Biochemist: The target is the protein component of ribonuclease P from Myxococcia: MSAGFDKSRRILRRDEFLTTQKSGRRLHAPHLVVIVRERGDGDPPRLGLVTSKKTGNAVRRNRIRRVLREVFRLHPELFPLGCEVVIIARESCPALAFTEACAEIRAAFARRRGGDRTPRASAPSNPPGPGGAAT

The starting design is a 78-residue minibinder: PSEEDKLDAAQHILELLYMLDVEIDLTEEEKEEIAEEMKELIIEYGLIEFAAKEVKKDSESPAGKILKEVYEEVKALQ

Structure prediction before any mutation:
Amino acid sequence: MSAGFDKSRRILRRDEFLTTQKSGRRLHAPHLVVIVRERGDGDPPRLGLVTSKKTGNAVRRNRIRRVLREVFRLHPELFPLGCEVVIIARESCPALAFTEACAEIRAAFARRRGGDRTPRASAPSNPPGPGGAAT
Amino acid sequence: PSEEDKLDAAQHILELLYMLDVEIDLTEEEKEEIAEEMKELIIEYGLIEFAAKEVKKDSESPAGKILKEVYEEVKALQ
């Protein structure tokens, strides 16, 4: 298994960045926007990273980029096959730690999956009421 | 620098070009900082040929003009 972040896993064309920005599905996180565009194949996901100049100075922006690259590299299971993924750090993005960035991205994708519930054979899939009714 | 490091740097240059393309109200100082960042990447990772290809694709947009200036500066140092 390649541990690297090789050419096949990167968005390396400006037109691909622009197309993903314009037509991708936006997944919102507190400090990130994760944009996903399906290519329609089964090839590995490709990553692009964008930071706003207003997020901070070059050192801060580079730290954010490093952290996000590491999430993509170390947690490939978070990113769907056959997709272009652009992660934008919001202007408000702090110097995120790796675990914070991972949690935000994981949660953003989990919300997308959870929103696609169309049961057919499991129509009565409402679980018994959770204890949260007391709050 | 490793092949992976060169790809990181090349992708970073494209992301800076994207920033120049889409961010509204960048000051001249901010544009100069971005240009310096691109220059440092090109020099450190030996990406003069990558920069030349990108300038050839587009030297007329605001981002393309800035990259062309950076490329010419680095070329003059080589």

What is the site like?

Structural biologist: It is strongly basic. The binder's first helix lies across the target's nonpolar L12, F17 and V50, amid R10, R14, R65 and R69, while the following loop and second helix meet target K53. All structures and outcomes here are computed, reflecting predicted interface quality without experimental support.

Biochemist: What does Q11F do in the first helix?

Structural biologist: It gives a far poorer predicted binder, so the starting design stays. Binder Q11 hydrogen-bonds to target R10 and the backbone of I11 and L47. Phenylalanine's ring cannot make those bonds, which may be why no reliable placement emerges for this design.

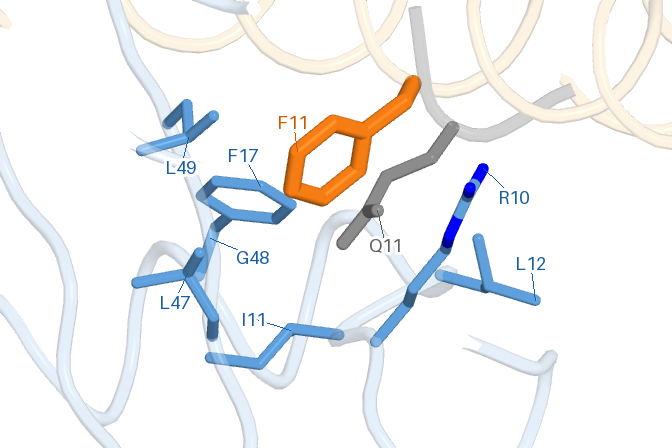
Q11F, with the old side chain gray, the new one orange, and target residues including R10, I11 and L47 blue. The close-ups each come from a single predicted structure, whose polar contacts are dashed; the description keeps to bonds found in a majority of the models.

Biochemist: And V22Y, at the end of that helix?

Structural biologist: The calculation favors it, and it becomes the current lead. Valine has no consistent partner, whereas tyrosine reaches target L18, which binder Y18 now leaves. Binder L14 also gains packing against target R13 and F17. The larger side chain probably extends the covered surface.

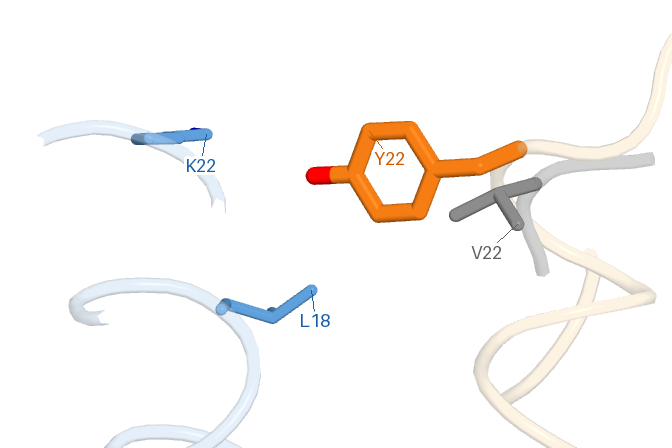
V22Y beside target L18 and K22.

Biochemist: How does L7E fare, early in the first helix?

Structural biologist: It is predicted to be damaging and is dropped. Leucine rests against target D6, K7, R10 and L12; glutamate makes only a backbone hydrogen bond to R10. Despite the nearby positive charges, this spot seems to need nonpolar packing, which the stems of lysine and arginine can share in.

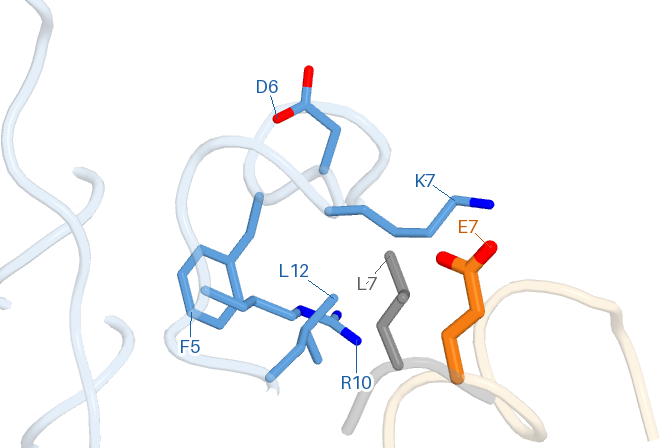
L7E with target D6, K7, R10 and L12.

Biochemist: What about Y18E, farther along?

Structural biologist: That design is a poorer predicted binder. Glutamate keeps the hydrogen bond to target Q21 and the contact with V50, and touches F17. However, it no longer packs against Q21, and binder Y22 loses target L18. The ring apparently offers more than a hydrogen bond.

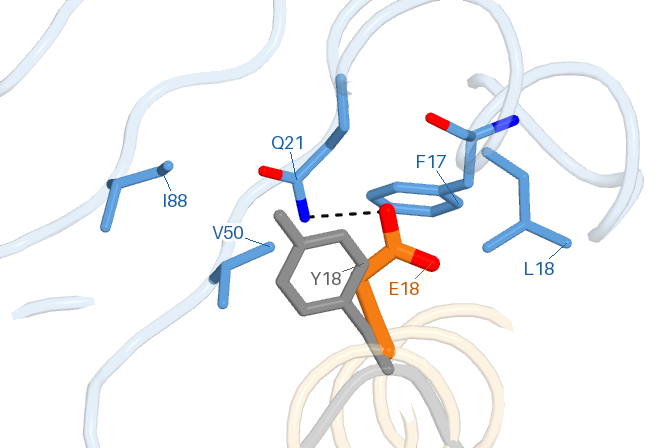
Y18E among target F17, L18, Q21 and V50.

Biochemist: What happens with A63V in the fourth helix?

Structural biologist: It is predicted to stabilize the complex and joins V22Y in the current lead. Alanine only grazes target R14, while valine's extra methyl groups let it settle against that residue. This plausibly explains the gain, though binder E15 also shifts toward target F17 and L49.

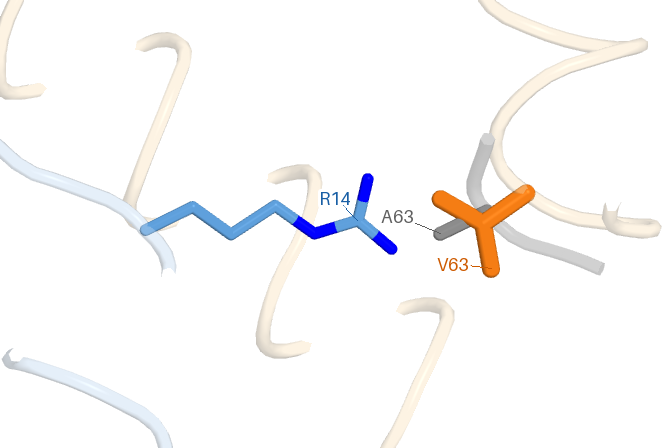
A63V next to target R14.

Biochemist: And E30D in the second helix?

Structural biologist: It is strongly disfavored by the calculation. Glutamate lies against target K53 and forms a salt bridge with K54; the shorter aspartate pairs with K53 instead. Binder D25 loses its backbone hydrogen bond to target K54, and binder E37 its salt bridge to K53. Reach may matter as much as charge here.

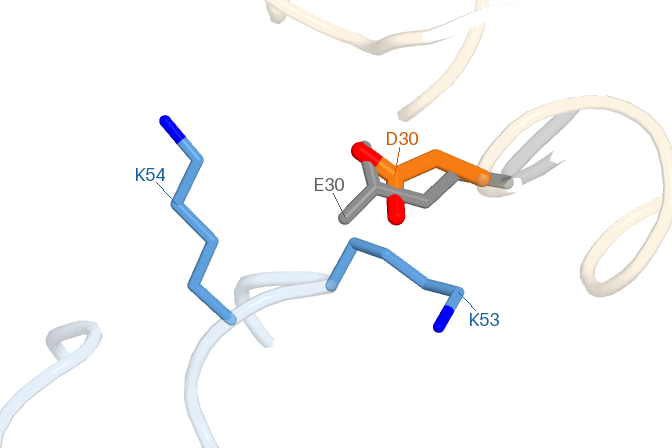
E30D with target K53 and K54.

Biochemist: Back in the first helix, what comes of H12D?

Structural biologist: A much poorer predicted binder. Histidine hydrogen-bonds to target N62 and leans on R65. Aspartate loses the N62 bond but gains salt bridges to R65 and R69, while binder E15 loses target F17 and L49. The new ion pairs may not repay the cost of crowding another acid between binder D8 and E15.

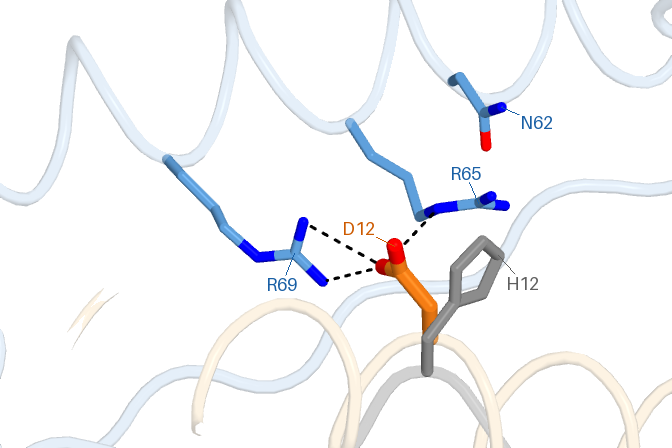
H12D facing target N62, R65 and R69.

Biochemist: What if position 22 changes again, with Y22E?

Structural biologist: That is predicted to destabilize the complex greatly, so tyrosine stays. In the current lead it covers target L18 and Q21, whereas glutamate finds no lasting contact. Since valine finds none either, a large ring seems suited to spanning this gap.

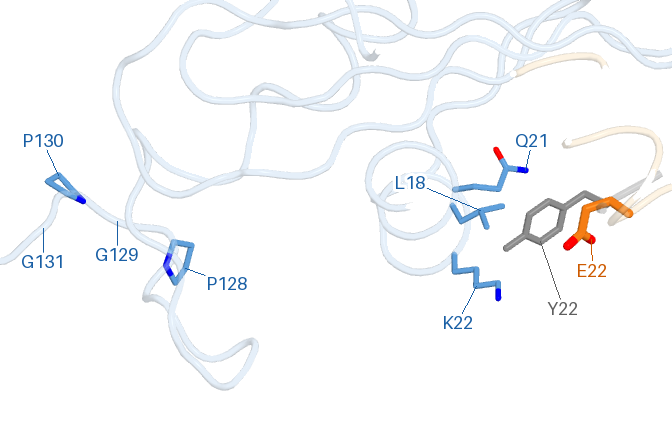
Y22E near target L18, Q21 and K22.

Biochemist: How about E4W, near the binder's amino terminus?

Structural biologist: The calculation disfavors it heavily. Glutamate only brushes target F5 and R10, while tryptophan packs against G4, F5 and R73. Farther away, though, binder D25, E30 and E37 lose polar links to target K53 and K54. Fitting the bulky ring at one end may disturb the other.

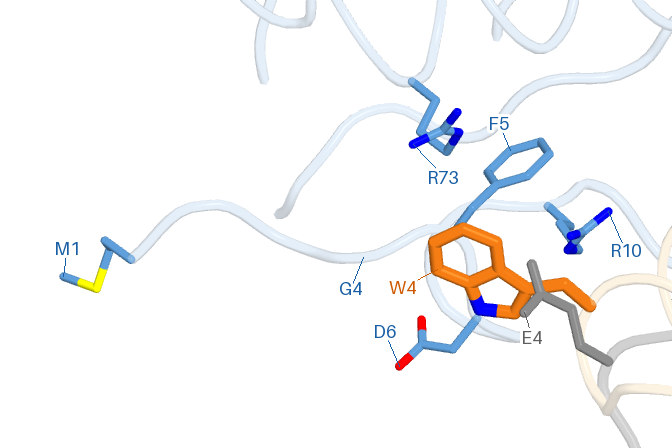
E4W with target G4, F5, R10 and R73.

Biochemist: What does E23W do in the loop after the first helix?

Structural biologist: It is predicted to be very damaging. Glutamate hydrogen-bonds to target S52 and the K53 backbone, and packs against both residues. Tryptophan lies against V50 and S52 but makes neither bond, suggesting that bulk cannot replace a polar partner here.

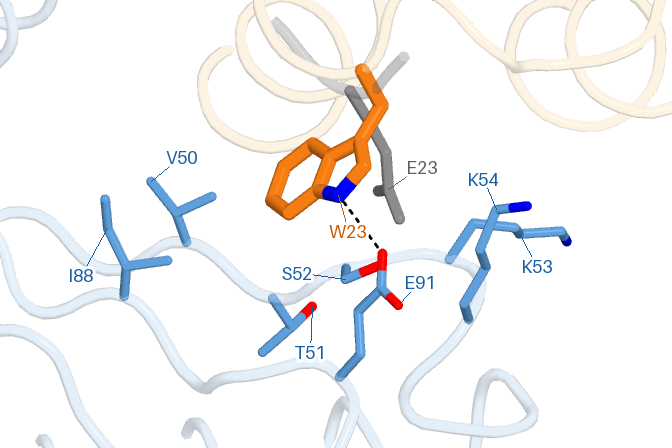
E23W beside target V50, S52 and K53.

Biochemist: And E15K, in the middle of the first helix?

Structural biologist: This is a far poorer predicted binder, and it sits differently on the target. Glutamate forms a salt bridge with target R65, hydrogen-bonds to the L49 backbone and contacts F17. Lysine merely skims F17 and a few other residues. Repulsion from R65 is a likely cause.

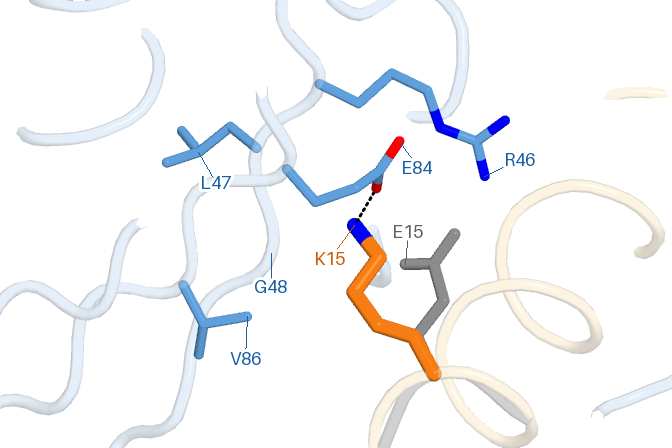
E15K, with the old binder laid onto the new pose, near target R46, L47, G48 and V86.

Biochemist: What about L14Y, one position earlier?

Structural biologist: It is strongly disfavored by the calculation. Leucine nestles among target L12, R13, R14 and F17. With tyrosine, the arrangement of the complex is too uncertain to read contacts from. The longer ring with its polar tip probably does not fit.

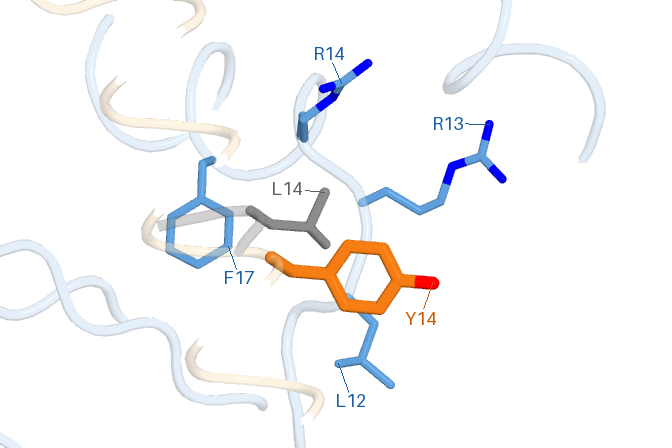
L14Y among target L12, R13, R14 and F17.

Biochemist: How does K57R fare in the third helix?

Structural biologist: It is predicted to be advantageous and is carried into the current lead. Lysine has no persistent contact, while arginine packs against target R13 despite their like charges. Flat guanidinium groups can stack, which might explain this. Binder H12 also regains a hydrogen bond to target R65, and binder E15 trades target F17 and L49 for V50 and the T51 backbone.

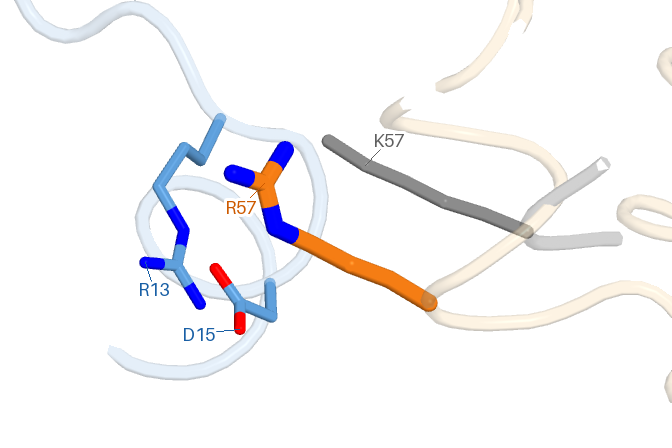
K57R with target R13 and D15.

Biochemist: Returning to position 14, what does L14I give?

Structural biologist: A poorer predicted binder, so leucine stays. Isoleucine touches the same target residues, L12, R13, R14 and F17, so its contacts do not explain the result. Binder L7 moves from target L12 to D6, perhaps because branching nearer the backbone alters the fit.

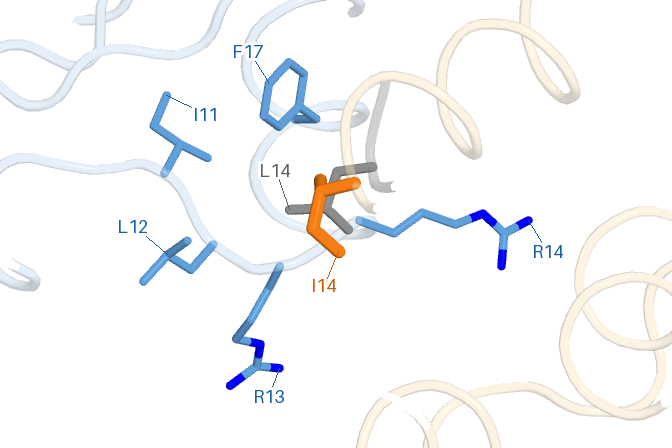
L14I with target L12, R13, R14 and F17.

Biochemist: And L17A, a helical turn away?

Structural biologist: It is predicted to destabilize the complex substantially. Both side chains touch target R14, though binder D21 loses its contact with target L18. The contacts hardly account for so large an effect; alanine may simply cover too little of the arginine.

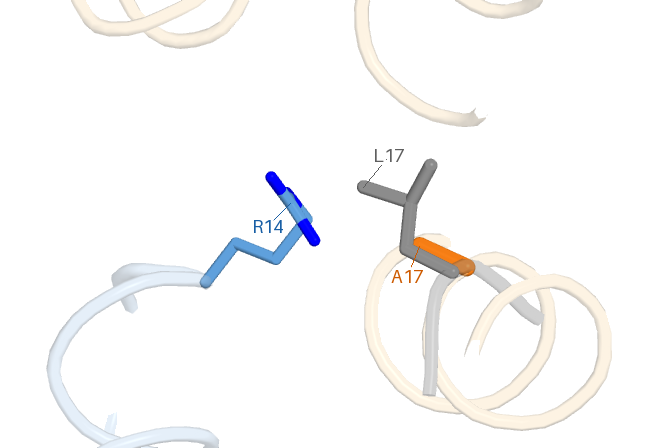
L17A next to target R14.

Biochemist: What happens with E23Q in the loop?

Structural biologist: It is predicted to be tolerated, with about the same outcome, and the current lead keeps glutamate. Glutamine retains the hydrogen bond to target S52 but loses the packing and the K53 backbone bond. Set beside E23W, this suggests that the S52 bond and modest size matter more than charge.

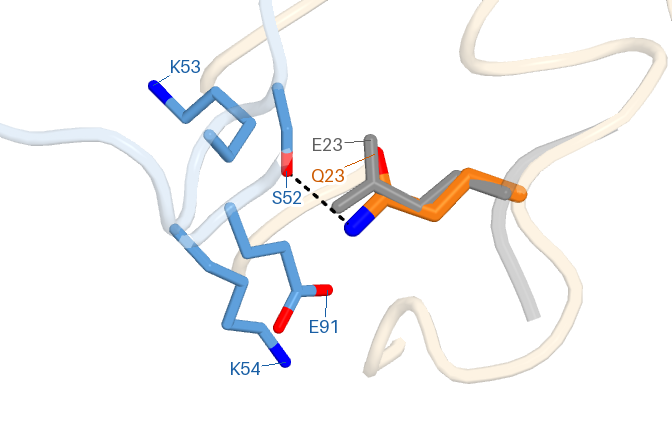
E23Q near target S52, K53 and K54.

Biochemist: Which design comes out best overall?

Structural biologist: The one carrying the substitutions V22Y, A63V and K57R. It is a far better predicted binder than the start, with a confidently modelled interface. Its sequence is: PSEEDKLDAAQHILELLYMLDYEIDLTEEEKEEIAEEMKELIIEYGLIEFAAKEVKRDSESPVGKILKEVYEEVKALQ

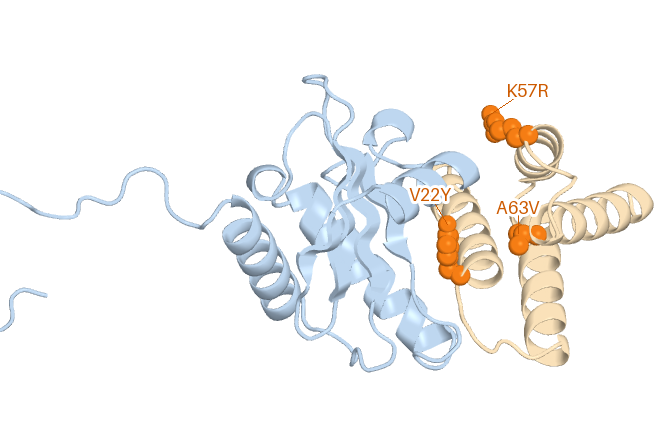
The whole final complex, with the target pale blue, the binder pale orange and the side chains that differ from the start as orange spheres.

Biochemist: So what does this target want from a binder?

Structural biologist: The predictions favor a first helix that combines precise polar contacts with snug packing. On the binder, that means Q11 for the target's backbone, an acid at 15 for target R65, histidine over aspartate at 12, leucines at 7, 14 and 17, and tyrosine at 18. Beyond that helix, they favor glutamate or glutamine at 23 and glutamate's full length at 30.

The predicted gains come where a side chain with little contact is enlarged to reach the target: binder Y22 to target L18, binder V63 to target R14, and binder R57 to target R13. Size alone is no guide, since the aromatics tried at 4, 11, 14 and 23 are all disfavored. The predictions also argue against reversing the charge at 15, or placing acids at 7, 12, 18 or 22 simply because the target is basic.